# Substitutions in a minibinder against a bacterial polymerase nucleotidyl transferase domain-containing protein

The target is a bacterial polymerase nucleotidyl transferase domain-containing protein, or possibly one domain of it.

Target sequence: MEKARIELPKDKIADFCKKWKVQEFALFGSVLRDDFMPESDVDVLVDFEPDARRSLLDIGTMVDDLQKIFGREVDLLTRKAVEQSRNYIRRKEILSSIEVVYVA

Starting minibinder: SREERVRELRELYEAVDEILVPLWDDLRVYFWEEDMAERRRFSPEEIAERRRERRRIRRSFLREAREILQAIQRAMREVEEEQ

The two are predicted to dock like this:
């Protein structure tokens, strides 16, 4: 059981992950908390398979795909980007407060 | 040669993408860190307004970055299609 404040279209999320070679798809941020607002973005954390290669065009298409799937604005972060953050406390906070929706 | 021109454009695409992807990643991580700090200090209404502002900036960056990369791809196709 996830803590998400929205319905999760798991079949569509799985299809997205297969298309983009995502090995782990998780939600984080306000969608899992009490401060989630009607207009809030859905914060998504993706971890790619090691050999997946993506340009910024691909990232943009991924965001477009997810916004169609969730029917609202999506904020996409990669695990790599989070792990490169210089704020160790914040990095640990994100990674300890996720809800995994898909694993390859 | 035509092959050399396409190769140069492909190298340009890769160089620009190599600059833009880390900037995009840094922007999103920075915005996330800002939001986390702000939600302890600001009213719900102020947080919502700041989230909308960051969304607008994020969308504008991605749109403009995509347009630059797409323009390079179009140039490559035009060179490849020359007779």
């Amino acid at each position: 059981m996830e803590k998400a404040r929205i319905e999760l279209p798991k079949d569509k999320i799985a299809d997205f992950c297969k298309k983009w070679k995502v090995q782990e798809f998780a939600l984080f941020g306000s969608v899992l908390r009490d401060d989630f607002m009607p207009e809030s973005d859905v914060d998504v954390l993706v971890d790619f398979e090691p050999d997946a290669r993506r340009s910024l065009l691909d990232i943009g298409t991924m965001v477009d795909d997810l916004q169609k799937i969730f029917g609202r604005e999506v904020d996409l972060l990669t695990r790599k980007a989070v792990e490169q953050s210089r704020n160790y406390i914040r990095r640990k906070e994100i990674l300890s407060s996720i809800e995994v929706v898909y694993v390859a | 040669s035509r092959e050399e021109r396409v190769r140069e454009l492909r190298e340009l695409y890769e160089a620009v993408d190599e600059i833009l992807v880390p900037l995009w990643d840094d922007l999103r991580v920075y915005f996330w860190e800002e939001d986390m700090a702000e939600r302890r200090r600001f009213s719900p209404e102020e947080i919502a307004e700041r989230r909308r502002e960051r969304r607008r900036i994020r969308r504008s960056f991605l749109r403009e970055a995509r347009e630059i990369l797409q323009a390079i791809q179009r140039a490559m196709r035009e060179v490849e299609e020359e007779q």

All structures and binding outcomes here are computed predictions, and none comes from an experiment.

1. R39Y replaces a helix 1 arginine that lies against the target's Arg33 despite their like charges. The variant is predicted to bind worse than the parent, meaning the best design so far. Tyr39 finds no lasting partner, and helix 2 loses contacts with target Asp35, Met37 and Glu39, which may outweigh any relief from repulsion.

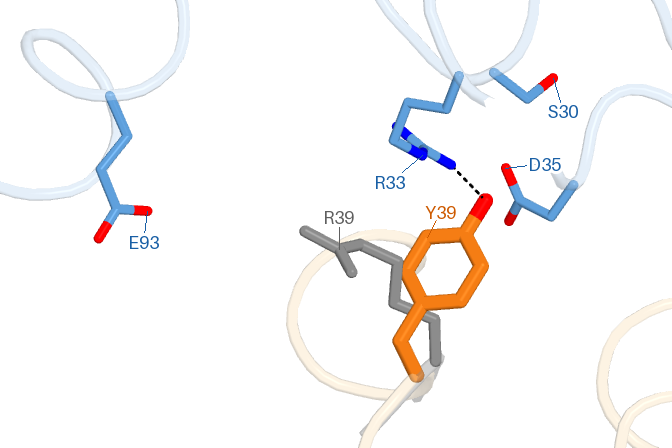
R39Y near target Arg33 and Asp35, with the old side chain gray, the new one orange and target residues blue. Throughout, dashed lines are the polar contacts of just the one model drawn; the description keeps to bonds found in a majority of the models.

2. D17S changes a helix 1 aspartate that rests on target Ser55 and hydrogen-bonds to the backbone of Leu56. Predicted affinity is much lower. Ser17 only grazes both residues, probably because it is too short to make that bond.

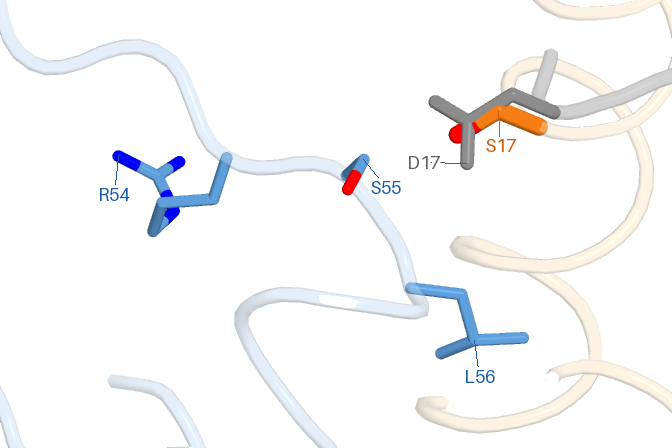
D17S beside target Arg54, Ser55 and Leu56.

3. R55N alters a helix 2 arginine that salt-bridges target Asp41, hydrogen-bonds to the Glu39 backbone and touches Glu73. This is expected to reduce affinity. Asn55 makes only a hydrogen bond to Asp41, and contacts with target Asp35 and Met37 disappear. A short, neutral amide seems a poor match for this acidic patch.

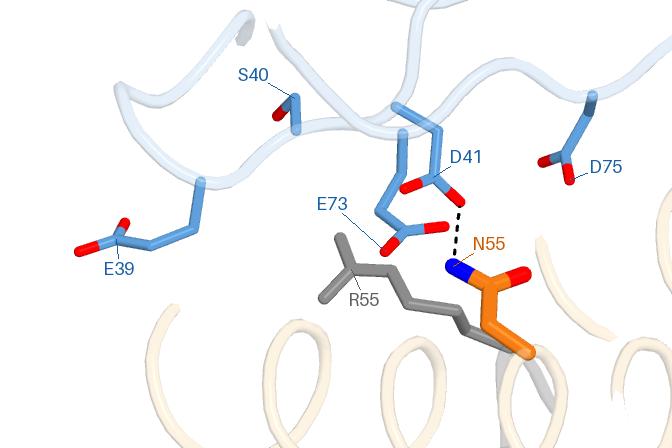
R55N near target Glu39, Asp41 and Glu73.

4. R55Y puts an aromatic ring in place of the same arginine, with the same three partners. The design is less likely to bind, by the model. Tyr55 lies against target Glu73 and hydrogen-bonds to it but misses Glu39 and Asp41. Both results suggest that this position needs positive charge as well as reach.

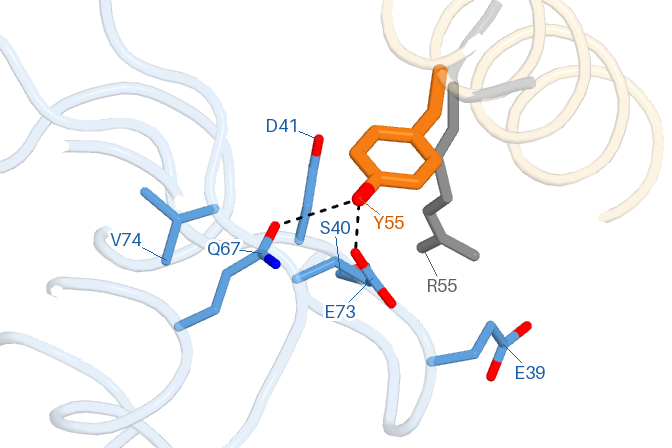
R55Y among target Glu39, Asp41, Gln67 and Glu73.

5. M36R and A65G come together. Met36 in helix 1 brushes target Arg33, Arg90 and Glu93, while Ala65 in helix 2 sits on Leu56. The pair is predicted to bind better and becomes the parent. Arg36 forms a salt bridge with target Glu93, whereas Gly65 hardly reaches Leu56. The bridge is a plausible reason, but neither substitution is tested alone.

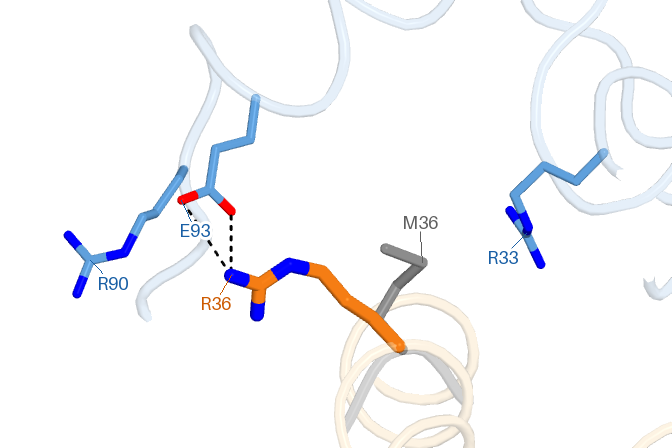
M36R near target Arg33, Arg90 and Glu93.

6. Y30R changes a helix 1 residue with no stable target contact. Predicted affinity is about the same, and the parent stays. Arg30 has no regular partner either, which probably explains the indifference.

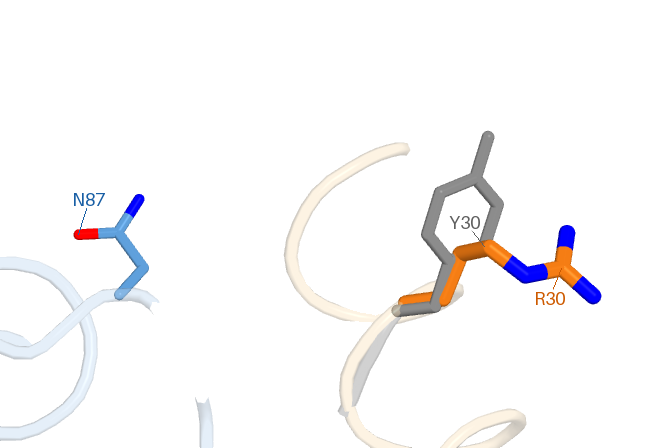
Y30R with target Asn87.

7. R66Y replaces a helix 2 arginine that lies across target Leu57 and Gly60 and pairs with Asp64. The result is expected to be a far weaker binder. Tyr66 retains only Leu57, suggesting that arginine serves both the nonpolar surface and the acid beyond it.

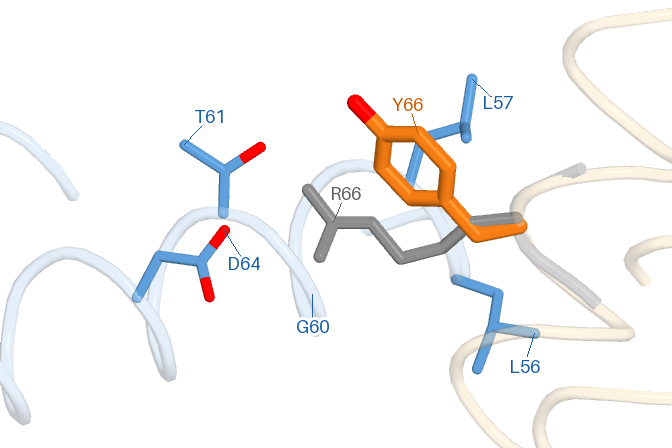
R66Y facing target Leu57, Gly60 and Asp64.

8. D26P and R28M both fall in helix 1, where Asp26 has no consistent target partner and Arg28 salt-bridges target Asp75. This variant is predicted to bind much worse. Met28 touches target Asp75 and Leu77 without the bridge, Pro26 gains no contact, and other binder residues lose contacts with target Ile59 and Arg33. Proline may distort the helix, though this step cannot separate that from the lost charge.

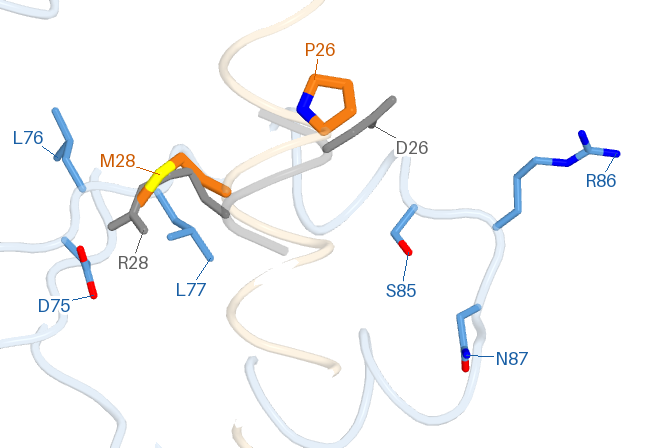
R28M and D26P with target Asp75, Leu77, Ser85 and Asn87.

9. P44I, R58Y, L62H and R66L all alter helix 2. Pro44 skims target Met37, Arg58 pairs with Asp41 and Asp75, Leu62 covers Leu56, Gly60 and Val63, and Arg66 spans Leu57, Gly60 and Asp64. Predicted affinity is lower. The binder shifts on the target: Ile44 meets Met37, His62 bonds to the Leu56 backbone, Leu66 touches Leu56 and Leu57, and Tyr58 has no steady partner. These contacts apparently fail to offset the lost salt bridges.

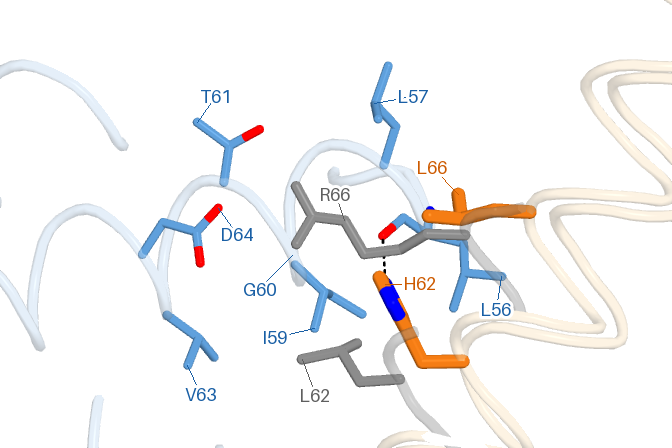
R66L and L62H near target Leu56, Leu57, Gly60 and Asp64.

10. A48I enlarges a helix 2 residue resting on target Met37. The design is about as likely to bind, by the model, so the parent is retained. Ile48 touches the same methionine, and the extra bulk appears to add little.

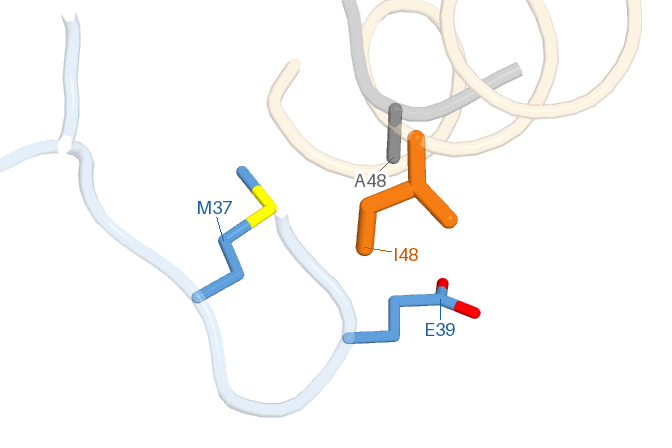
A48I beside target Met37 and Glu39.

11. R58K exchanges the helix 2 arginine that bridges target Asp41 and Asp75. It is expected to enhance affinity and is carried forward. Lys58 keeps both bridges, while binder Ala48 trades target Met37 for Glu39 and binder Arg51 comes to touch both. Lysine may fit this space better, but the contacts give no clear explanation.

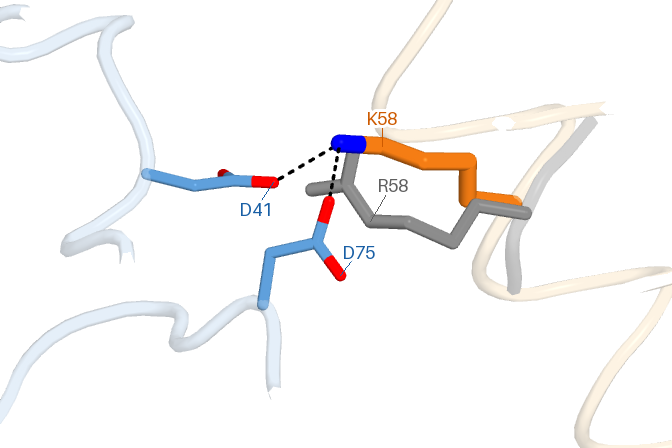
R58K with target Asp41 and Asp75.

12. V29D and L69I change a helix 1 valine touching target Arg90 and a helix 2 leucine touching Leu56 and Leu57. The variant is much less likely to bind, by the model. Asp29 gains a hydrogen bond to target Ser85 and a salt bridge to Arg90, but Ile69 loses Leu57, and binder Tyr13 no longer nestles against Ser55 and Leu57. Poorer packing or the cost of desolvating aspartate could be responsible.

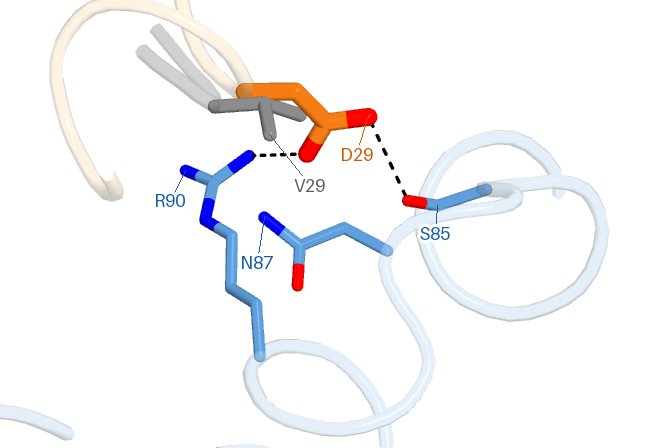
V29D near target Ser85, Asn87 and Arg90.

13. R52F replaces a helix 2 arginine paired with target Glu39. The design is expected to be a weaker binder. Phe52 makes no lasting contact, and binder Arg51 leaves target Met37. A nonpolar ring presumably offers little to this acidic loop.

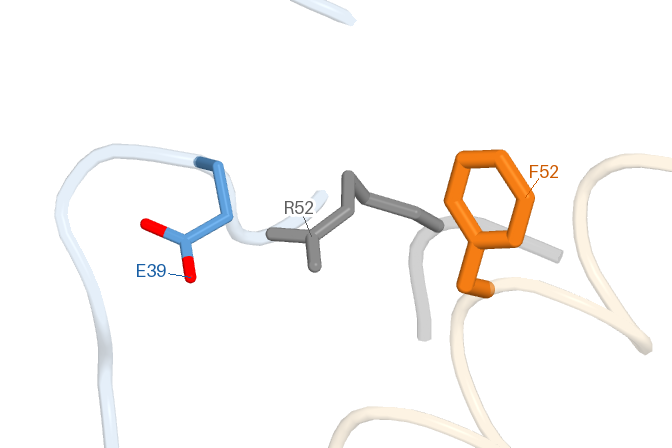
R52F beside target Glu39.

14. R28N and L69V shorten one residue in each helix. Arg28 bonds to target Asp75 and the Leu76 backbone, and Leu69 contacts Leu56 and Leu57. Predicted affinity is far lower. Asn28 touches only target Leu77, Val69 keeps only Leu57, and binder Tyr13 loses its hold on Ser55 and Leu57, despite new packing further along helix 1. As in step 12, a beta-branched residue at 69 may unsettle Tyr13.

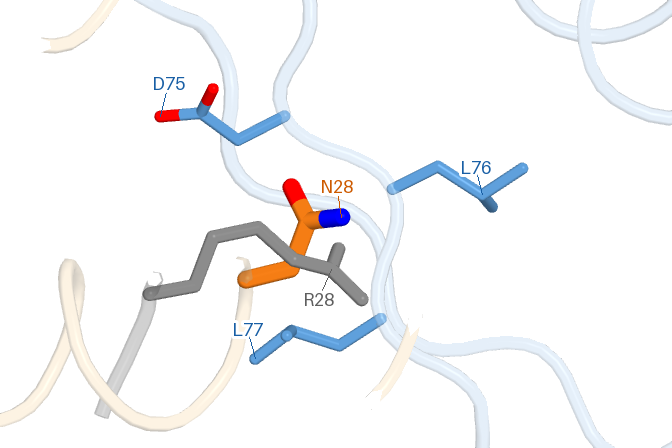
R28N facing target Asp75, Leu76 and Leu77.

15. W24Y, R28M, V29L and D35K run along helix 1. Trp24 touches target Leu56, Arg28 bonds to Asp75 and Leu76, Val29 meets Arg90, and the binder's Asp35 sits near the target's Asp35. The combination is predicted to bind better and becomes the parent. Tyr24 lies against target Leu56 and Ile59 and takes over the Leu76 backbone bond, while Lys35 salt-bridges Asp41, Asp43 and Asp75. Met28 and Leu29 both contact target Leu77, and Lys58 adds Gln67 and Glu73. Other residues seem to inherit Arg28's polar roles, which, with the absence of proline, could explain the contrast with step 8.

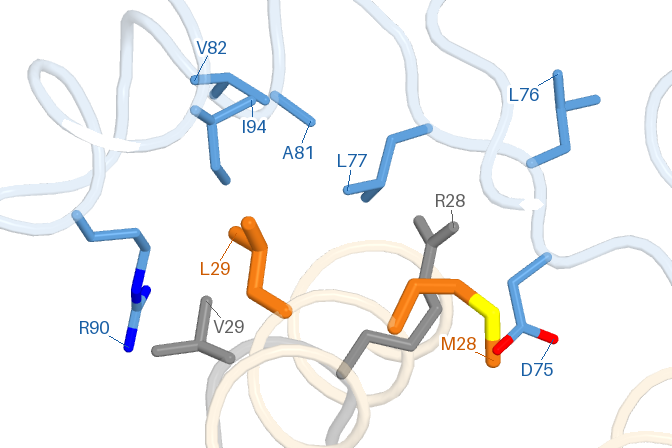
V29L and R28M near target Asp75, Leu77 and Arg90.

16. D25S, K58N, L62N and L69I span both helices. Asp25 touches target Ala81, and Lys58 bonds to Gln67, Glu73, Val74 and Asp75. Leu62 and Leu69 together cover target Leu56, Leu57 and Val63. The set is expected to reduce affinity sharply. Ser25 and Asn58 make only glancing contact, Asn62 has no steady partner, Ile69 keeps only target Leu57, and binder Tyr13 disengages again. Lost charge and lost packing probably both contribute.

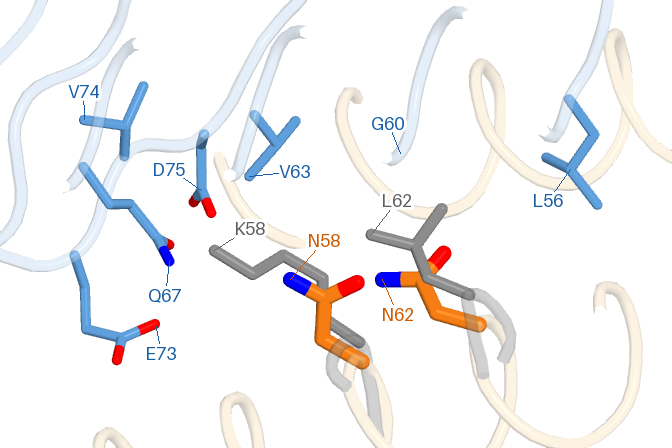
K58N and L62N with target Leu56, Val63, Glu73 and Asp75.

17. E33A and R51V replace a helix 1 glutamate paired with target Arg90 and a helix 2 arginine resting on Glu39. Predicted affinity is essentially unchanged, and the parent stands. Ala33 still touches Arg90, Val51 has no regular contact, and binder Lys35 loses its bridge to target Asp41. These interactions may be worth little, or the two substitutions may offset each other.

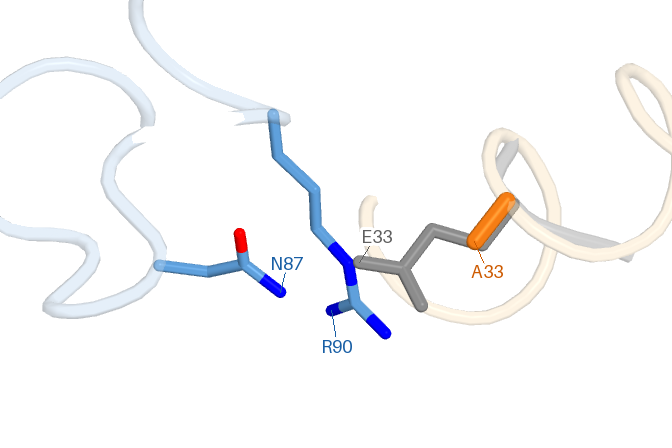
E33A near target Asn87 and Arg90.

The best design comes from step 15 and carries W24Y, R28M, V29L, D35K, M36R, R58K and A65G. It is predicted to bind far better than the starting design, with a confidently modelled interface.

Final sequence: SREERVRELRELYEAVDEILVPLYDDLMLYFWEEKRAERRRFSPEEIAERRRERRRIKRSFLREGREILQAIQRAMREVEEEQ

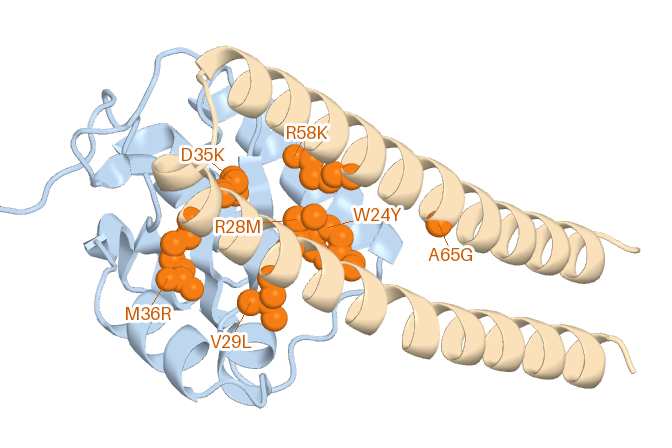
The final complex, with the target pale blue, the binder pale orange and side chains that differ from the start as orange spheres.

The predictions favor a binder that covers target Leu56 and Leu57 with nonpolar and aromatic side chains, here Tyr13, Leu20, Val21, Tyr24, Phe61, Leu62 and Leu69. Beside them, binder Asp17 and Tyr24 hydrogen-bond to the target backbone. Met28 and Leu29 cover target Leu77, though they, Tyr24 and Lys35 are supported only as a group. Trp32, never varied, sits against target Phe28 and Ile94.

For the target's acidic residues, the predictions favor long, positive side chains: Lys35, Arg55 and Lys58 for the cluster of Asp41, Asp43, Glu73 and Asp75, Arg66 for Asp64, and probably Arg36 for Glu93. They disfavor shortening binder Asp17 and the neutral replacements tried at 39, 52, 55 and 66. Proline within helix 1, neutral residues at 58, polar ones at 62 and beta-branched ones at 69 also look worth avoiding, although each appears only alongside other substitutions.